The target is a winged helix-turn-helix domain-containing protein from Dokdonella.

Target sequence: MRSPITYLFDDFRLDRSARELRRDGVPVTVPTRVFDCLLYLIENRERAVGRDELVAALWGRVDVSDAQLGQIVLRARRAIGDDGNDQRYIRTMPKFGYRWLA

Starting nanobody, numbered sequentially along the chain: QVQLQESGGGLVQAGGSLRLSCVASGRTLDLNLNVWFRQAPGKERKFVAAIKDGGPTYAESVKGRFTISRDNAKNTVHLQMNSLKPEDTAVYYCHSFDFGEGRQYWGKGTQVTVSS

Here is the predicted structure of the unmutated complex.
Amino acid sequence: MRSPITYLFDDFRLDRSARELRRDGVPVTVPTRVFDCLLYLIENRERAVGRDELVAALWGRVDVSDAQLGQIVLRARRAIGDDGNDQRYIRTMPKFGYRWLA
Amino acid sequence: QVQLQESGGGLVQAGGSLRLSCVASGRTLDLNLNVWFRQAPGKERKFVAAIKDGGPTYAESVKGRFTISRDNAKNTVHLQMNSLKPEDTAVYYCHSFDFGEGRQYWGKGTQVTVSS
């Protein structure tokens, strides 16, 4: 079954094909890699996404440090009002990767 | 509409080789993330290898034995599997993720069986 064109959570709207994130109808500007991080995790929300898979998806290469990946995830959390303590939407799966929580 | 078709699976003895192919129709693969996953009986689907513009990525369990490649002229992604082991036995799935449209595509899978 195909995912809906728009994914809604809290006061956010992520439009898949328009590649737009909005909060209360107002665009939230994020870098391409941050948007792709959100998009990929949301579209794969039925499972955890491992580090190597996510790095491949976001960079297309393996020469990416844990700090670089961590920065993208941190910025993705900030863009949607999430954080590393509560992890309401992006959960860290220790020693594995990350998962989007419904 | 994109359709993915895997081929090249089969029965092979340990130490042998197989070459899987995934042919796309309806849309080019060259701008997508292309991934091979595998699923052993009773287990969850697992990442094997991926290819994007920046090159290939591999799961640790297959590094040095498997090679993913893309032939843009034939709109095909390949997985060359060498030095096969019984634990490589699984259904192998071709996956493509289009970041431009936020859509994912899956093939129906091809069975790989490695006997000792």

All structures and outcomes described here are computational predictions, plausible but not verified by experiment.

## Step 1: Positions 50 and 54

Mutating alanine 50 to methionine and glycine 54 to tyrosine, both in CDR2, makes the nanobody far less likely to bind, by the model. Ala50 originally grazes the target's Ala56, and Gly54 its Gly60 and Arg61. With the larger side chains, the model finds no reliable binding arrangement. Crowding is plausible, but neither mutation can be singled out. The starting design remains the template for further mutations.

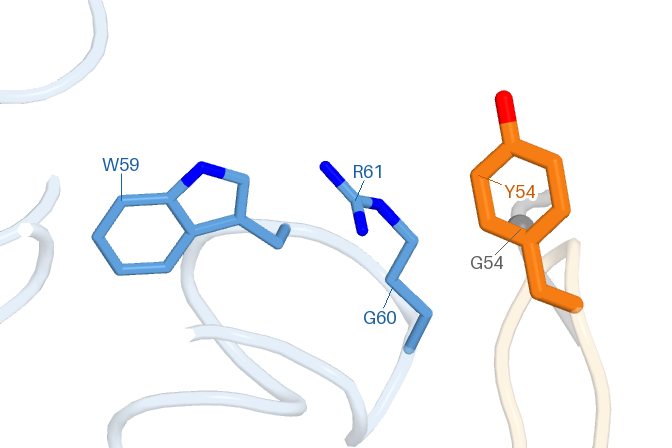
Glycine 54 to tyrosine near Trp59, Gly60 and Arg61, with the old residue in gray, the new one in orange and the target's residues in blue. The close-ups each come from a single predicted structure, whose polar contacts are dashed; the text follows the consensus of the predictions, so the two can differ.

## Step 2: Positions 56 and 99

Proline 56 to alanine in CDR2, with phenylalanine 99 to leucine in CDR3, scores far below the template. Pro56 only brushes the target's Val62, whereas Phe99 rests against its Asp36, Tyr40 and Ala57 and makes a backbone hydrogen bond to its Arg19. The mutant cannot be placed with confidence. Losing the aromatic ring is the likelier cause, though the pair leaves this open.

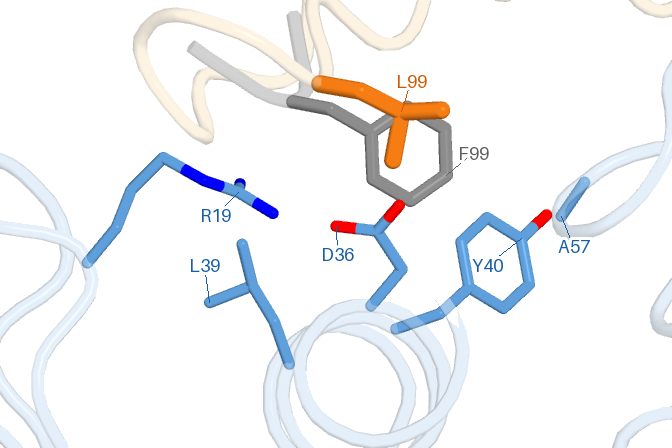
Phenylalanine 99 to leucine, with the target's Arg19, Asp36, Leu39, Tyr40 and Ala57.

## Step 3: Positions 57 and 104

Threonine 57 to isoleucine in CDR2, together with glutamine 104 to serine in CDR3, is favored by the calculation. Thr57 contacts the target's Ala56 and Val62, and the more hydrophobic isoleucine also reaches Val55 and Arg61. Gln104 hydrogen-bonds to the backbone of the target's Glu43, while serine bonds to Glu43 through its own backbone and adds a bond to Asn44. The binder's His95 and Trp106 also settle against the target's Tyr40 and Arg47, respectively. Either mutation could be responsible, and both enter the template.

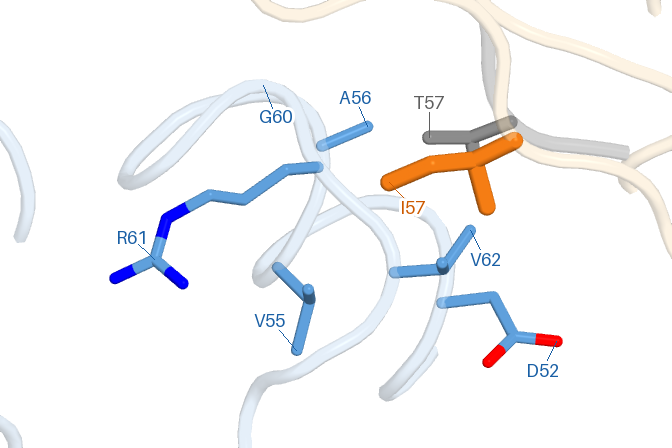
Threonine 57 to isoleucine among the target's Asp52, Val55, Ala56, Gly60, Arg61 and Val62.

## Step 4: Position 56

With proline 56 to valine, predicted binding is stronger. This CDR2 residue stays peripheral, skimming the target's Gly60 as well as Val62. Elsewhere, the binder's His95 trades packing for a hydrogen bond with the target's Tyr40, and CDR2 loses hydrogen bonds to the backbone of the target's Ala57 and Gly60. These contacts do not explain the gain, which may come from releasing proline's constraint on the loop. Val56 is carried forward.

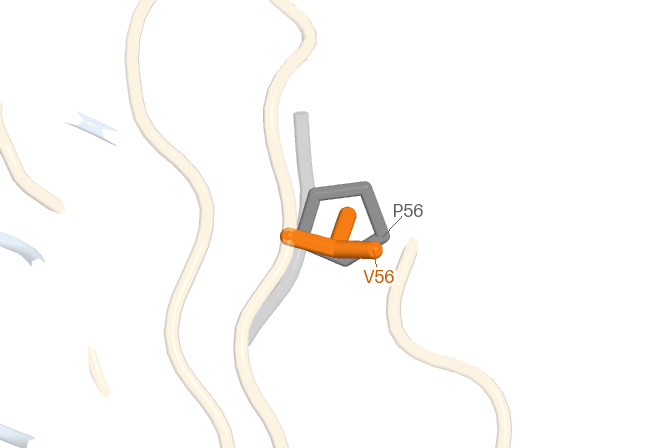
Proline 56 to valine, with no target residue close enough to be drawn.

## Step 5: Position 55

Glycine 55 to arginine, in CDR2, comes out behind in the prediction. Glycine makes only glancing contact with the target's Gly60, while arginine lies against both Gly60 and Arg61. A positive charge beside the target's own arginine, or lost loop flexibility, may outweigh the added contact. Gly55 stays.

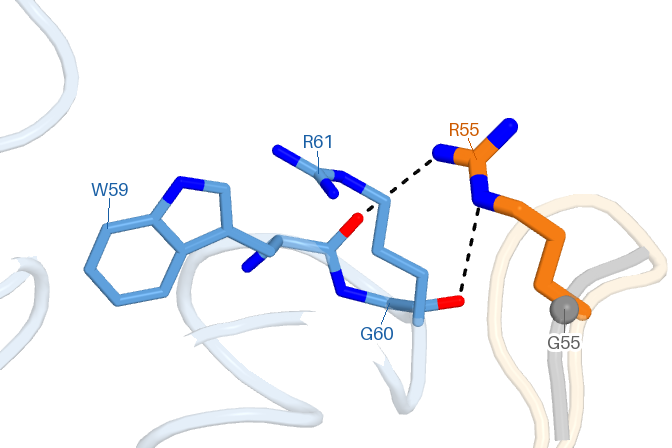
Glycine 55 to arginine beside the target's Trp59, Gly60 and Arg61.

## Step 6: Position 102

Changing glycine 102 to valine in CDR3 weakens predicted binding. Valine presses against the target's Arg16, Leu39 and Glu43, which glycine touches lightly, and makes a backbone hydrogen bond to Arg16. However, the binder's Phe97 loses contact with the target's Leu39, and Phe99 loses its bond to Arg19. The side chain seems to gain contacts at its neighbors' expense, and is not kept.

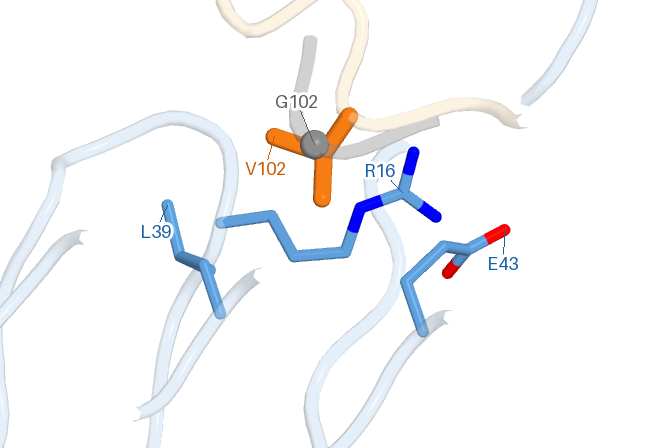
Glycine 102 to valine, with the target's Arg16, Leu39 and Glu43.

## Step 7: Position 95

Histidine 95 to phenylalanine, at the base of CDR3, scores above the template. The hydrogen bond from histidine to the target's Tyr40 gives way to packing against that same helix residue. A nonpolar ring probably suits the tyrosine well and costs less to bury than a polar one. Phe95 joins the template.

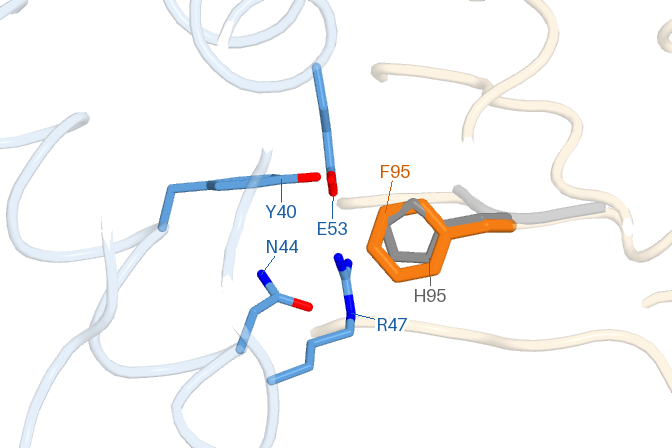
Histidine 95 to phenylalanine near the target's Tyr40, Asn44, Arg47 and Glu53.

## Step 8: Position 99

Phenylalanine 99 to methionine is strongly disfavored by the calculation. The nanobody adopts a different orientation, in which methionine merely grazes the target's Gly60. Phenylalanine's contacts with the target's Asp36, Tyr40, Ala57 and Arg19 are gone. Methionine is hydrophobic, like the leucine tried in step 2, so this CDR3 site appears to need a broad, rigid ring as well. Phe99 stays.

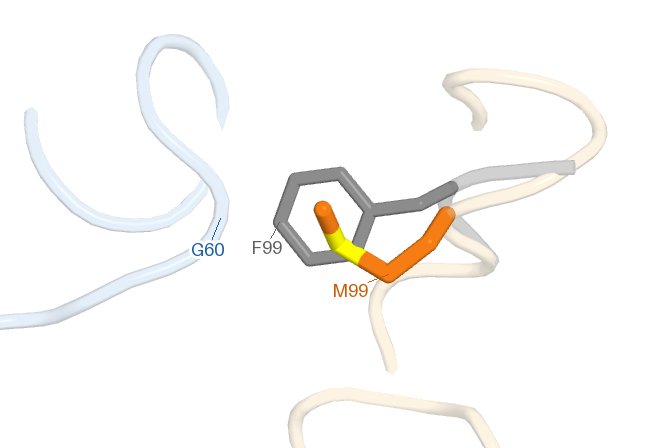
Phenylalanine 99 to methionine, with the old binder laid onto the new pose and the target's Gly60 drawn.

## Step 9: Position 102

After glycine 102 to phenylalanine, the design is less likely to bind, by the model. The backbone hydrogen bond to the target's Arg16 survives, and the ring reaches its Asp36, Leu39 and Tyr40, but the nanobody docks differently. Phe97 and Phe99 already cover that surface in the template, so the new ring may compete with them. Glycine is retained.

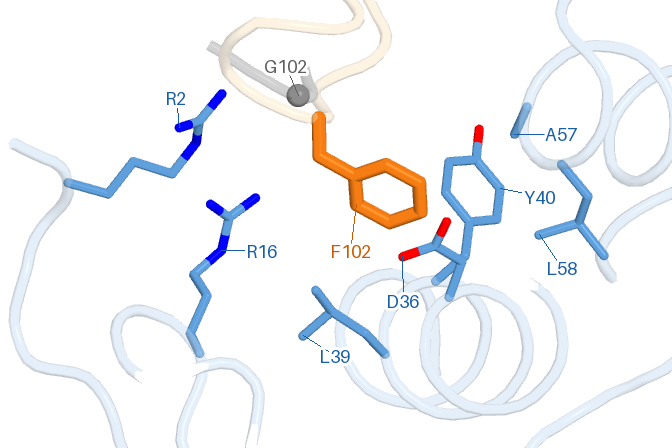
Glycine 102 to phenylalanine, with the old binder laid onto the new pose, near target residues including Arg16, Asp36, Leu39 and Tyr40.

## Step 10: Positions 59 and 102

Alanine 59 to arginine in CDR2, combined with glycine 102 to tyrosine, falls behind the template in the prediction. Ala59 brushes the target's Asp52, but arginine finds no lasting partner. Tyrosine keeps the bond to the target's Arg16, contacts Asp36, Leu39 and Tyr40, and hydrogen-bonds to the backbone of Ala57. The nanobody shifts, drawing its Leu33 off the target's Tyr40 and Ala57. This resembles the previous step, though the arginine may contribute. Neither mutation is kept.

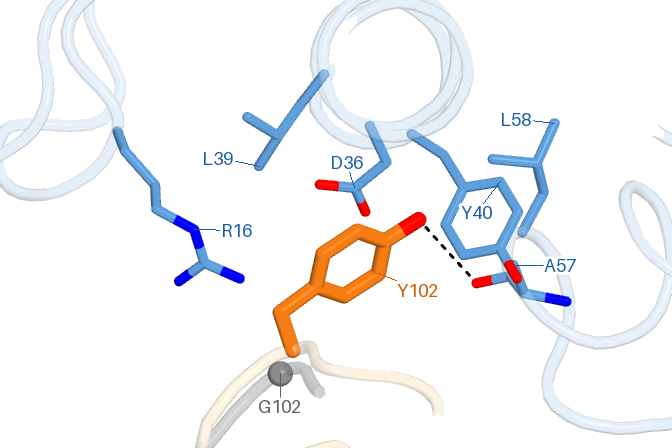
Glycine 102 to tyrosine, with the old binder laid onto the new pose, near target residues including Arg16, Asp36, Tyr40 and Ala57.

## Step 11: Position 56

For valine 56 to aspartate, predicted binding is weaker. Valine's light contacts with the target's Gly60 and Val62 disappear, aspartate makes no consistent ones, and the binding orientation changes. So little contact explains little, though the charge may alter how CDR2 sits. The template keeps Val56.

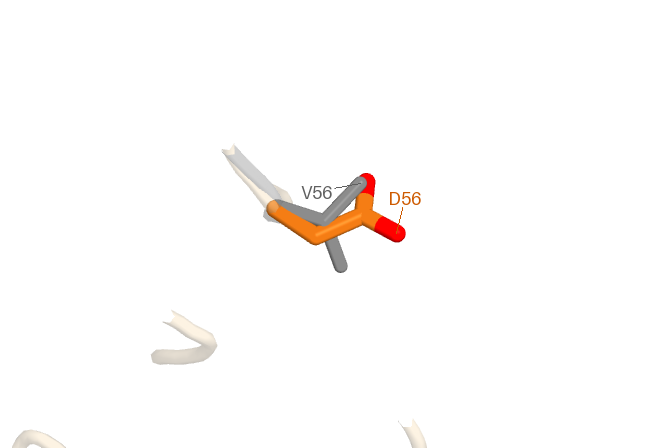
Valine 56 to aspartate, with the old binder laid onto the new pose and no target residue close enough to be drawn.

## Step 12: Position 33

Leucine 33 to tryptophan, in CDR1, scores far below the template. Leucine nestles against the target's Tyr40, Ala56 and Ala57, bridging two helices. Tryptophan instead meets the target's Arg61 in a different docking arrangement. Its double ring is probably too large for the original site, and Leu33 stays.

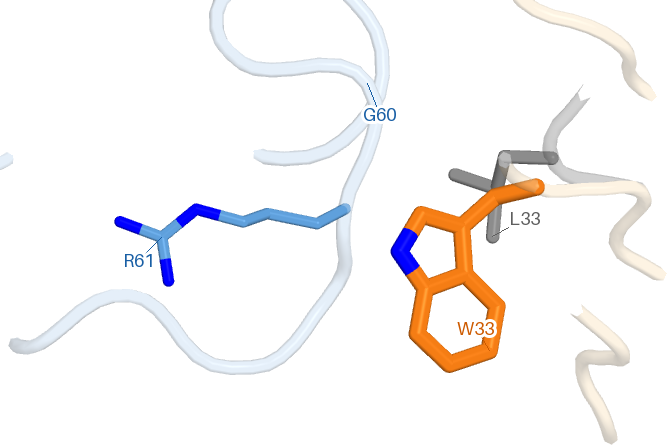
Leucine 33 to tryptophan, with the old binder laid onto the new pose and the target's Gly60 and Arg61 drawn.

## Step 13: Positions 33 and 52

Leucine 33 to tyrosine paired with lysine 52 to serine is disfavored by the calculation. Tyrosine preserves leucine's contacts and adds a hydrogen bond to the backbone of the target's Glu53. In CDR2, serine gives up lysine's packing against the target's Ala57 and only skims Ala56 and Gly60. Either the bulkier ring or the shorter side chain could be costly, and the template is unchanged.

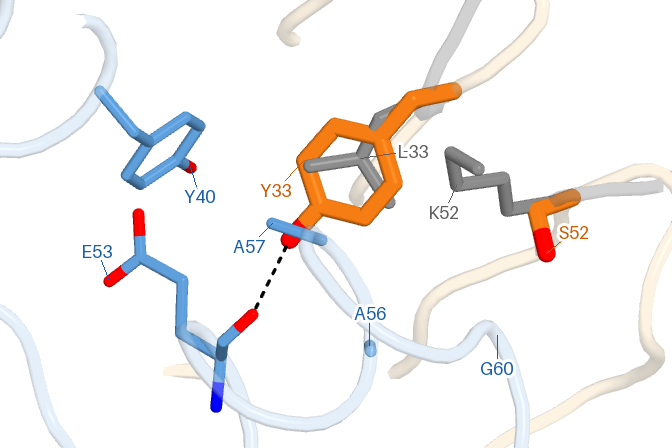
Leucine 33 to tyrosine and lysine 52 to serine, with the target's Tyr40, Glu53, Ala56, Ala57 and Gly60.

## Step 14: Position 102

Glycine 102 to serine lowers the modelled likelihood of binding. Serine retains the backbone bond to the target's Arg16 and adds packing against Arg16 and Leu39, so the contacts show no obvious defect. Since small and large replacements alike fall behind, CDR3 may need a backbone shape that glycine adopts most easily. Gly102 remains.

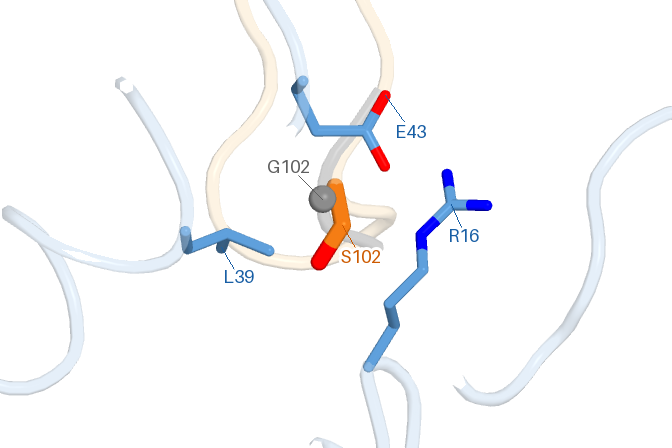
Glycine 102 to serine beside the target's Arg16, Leu39 and Glu43.

## Step 15: Position 57

Returning isoleucine 57 to threonine makes predicted binding much weaker. Isoleucine now contacts the target's Asp52, Val55, Ala56, Arg61 and Val62, whereas threonine holds only Val62 and the nanobody reorients. This isolates one mutation from step 3 and suggests that hydrophobic bulk here anchors the template. Ile57 stays.

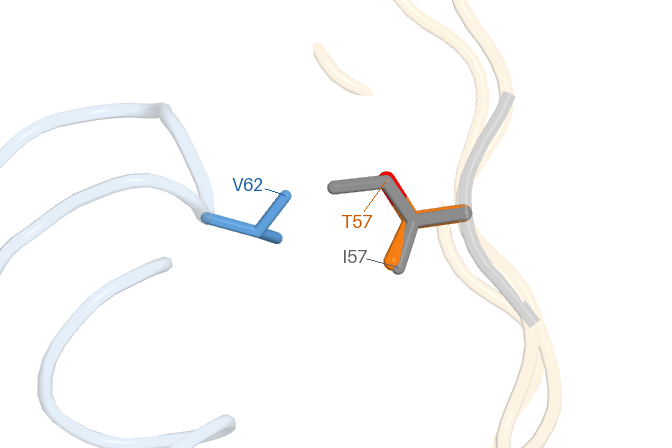
Isoleucine 57 to threonine, with the old binder laid onto the new pose and the target's Val62 drawn.

## Step 16: Positions 57 and 95

Isoleucine 57 to lysine plus phenylalanine 95 to leucine comes out far behind in the prediction. Lysine forms a salt bridge with the target's Asp52 and keeps Val55 and Ala56, but loses Arg61 and Val62. Leu95 only grazes the target's Tyr40 and nearby polar residues. The salt bridge apparently cannot offset poorer packing at the two sites, whose separate costs are unknown. Both mutations are dropped.

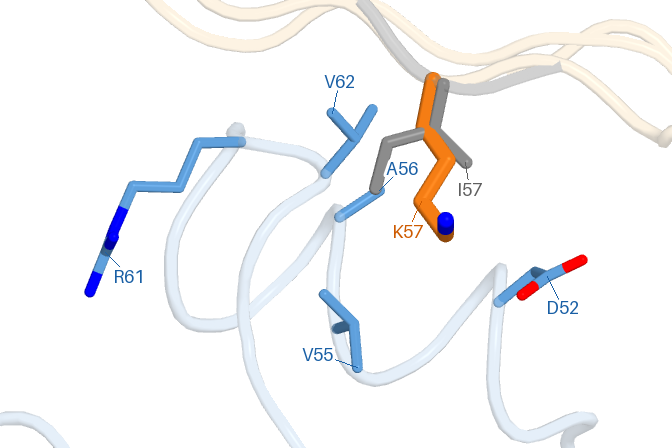
Isoleucine 57 to lysine among the target's Asp52, Val55, Ala56, Arg61 and Val62.

## Step 17: Position 57

Isoleucine 57 to leucine scores about level with the template. Leucine keeps the contacts with the target's Asp52, Val55, Ala56 and Val62, losing only Arg61. Hydrophobic size seems to matter more here than exact branching. The template retains isoleucine.

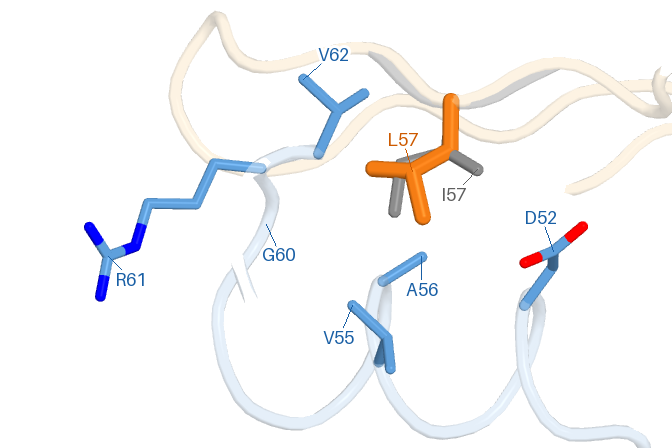
Isoleucine 57 to leucine, with the target's Asp52, Val55, Ala56, Gly60, Arg61 and Val62.

## Step 18: Position 97

With phenylalanine 97 to tryptophan in CDR3, the nanobody is much less likely to bind, by the model. Both rings rest on the target's Leu39, Tyr40 and Glu43. Yet the binder's Phe99 loses the target's Arg19 and Asp36, and its Lys52 comes away from Ala57. The larger ring appears to displace other parts of the interface, so Phe97 stays.

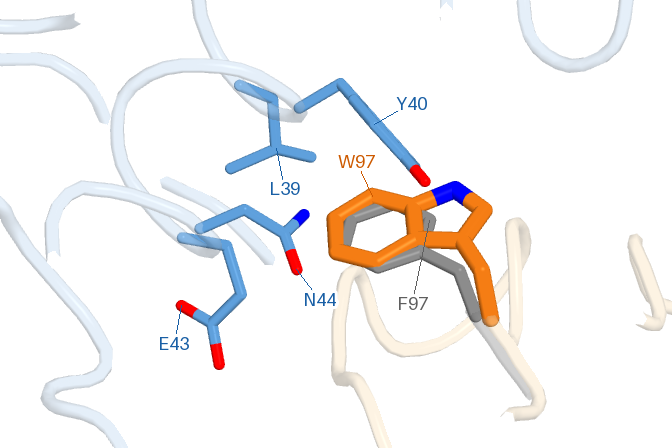
Phenylalanine 97 to tryptophan against the target's Leu39, Tyr40, Glu43 and Asn44.

## Step 19: Position 97

Phenylalanine 97 to histidine is disfavored by the calculation. Of phenylalanine's target partners, histidine keeps only Tyr40. The binder's Phe95 loses Tyr40, and Phe99 loses Arg19 and Asp36, despite new backbone bonds from CDR3 to the target's Arg16. A smaller, polar ring probably fills this site too poorly to hold the loop in place. The template is unchanged.

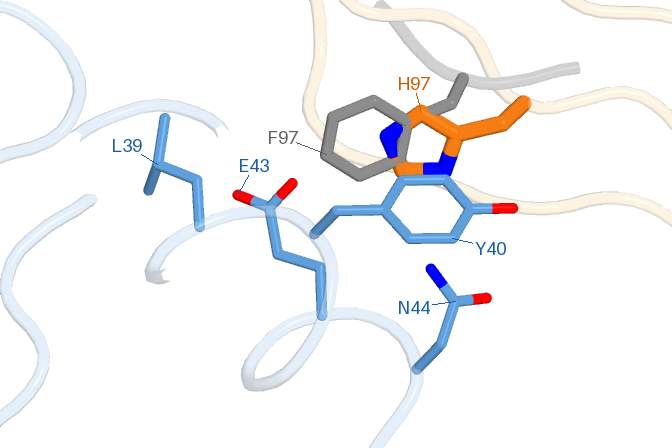
Phenylalanine 97 to histidine against the target's Leu39, Tyr40, Glu43 and Asn44.

## What this target wants

The best design is the template from step 7, carrying Val56, Ile57, Phe95 and Ser104. It scores far above the starting nanobody, and its interface is predicted with confidence.

Final sequence: QVQLQESGGGLVQAGGSLRLSCVASGRTLDLNLNVWFRQAPGKERKFVAAIKDGGVIYAESVKGRFTISRDNAKNTVHLQMNSLKPEDTAVYYCFSFDFGEGRSYWGKGTQVTVSS

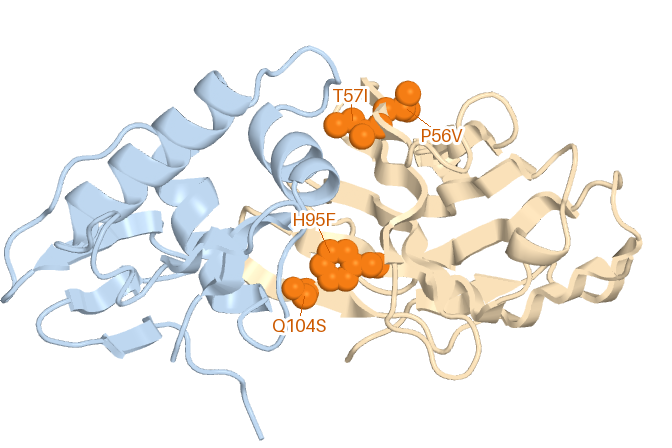
The final complex, with the target in pale blue, the binder in pale orange and the side chains that differ from the start as orange spheres.

The predictions favor a closely fitted hydrophobic cluster around the target's Tyr40, made of the binder's phenylalanines at 95, 97 and 99 and its leucine at 33. They also favor isoleucine or leucine at binder position 57, against the target's Val55, Ala56 and Val62, with valine at the neighboring position 56.

Around these anchors, the modelled binder uses CDR3 backbone bonds to the target's Arg16 and Arg19, and a bond from Ser104 to the target's Asn44. Its framework residues Phe37, Phe47 and Trp106 cover the target's Asp52, Glu53 and Arg47, though they were never varied.

The predictions argue against tryptophan at binder positions 33 and 97, histidine at 97, nonaromatic replacements at 99, threonine at 57 and aspartate at 56. They prefer glycine at 55 and 102, where the replacements tried add contacts yet weaken predicted binding. An extra contact is of little value if it disturbs the packing already in place.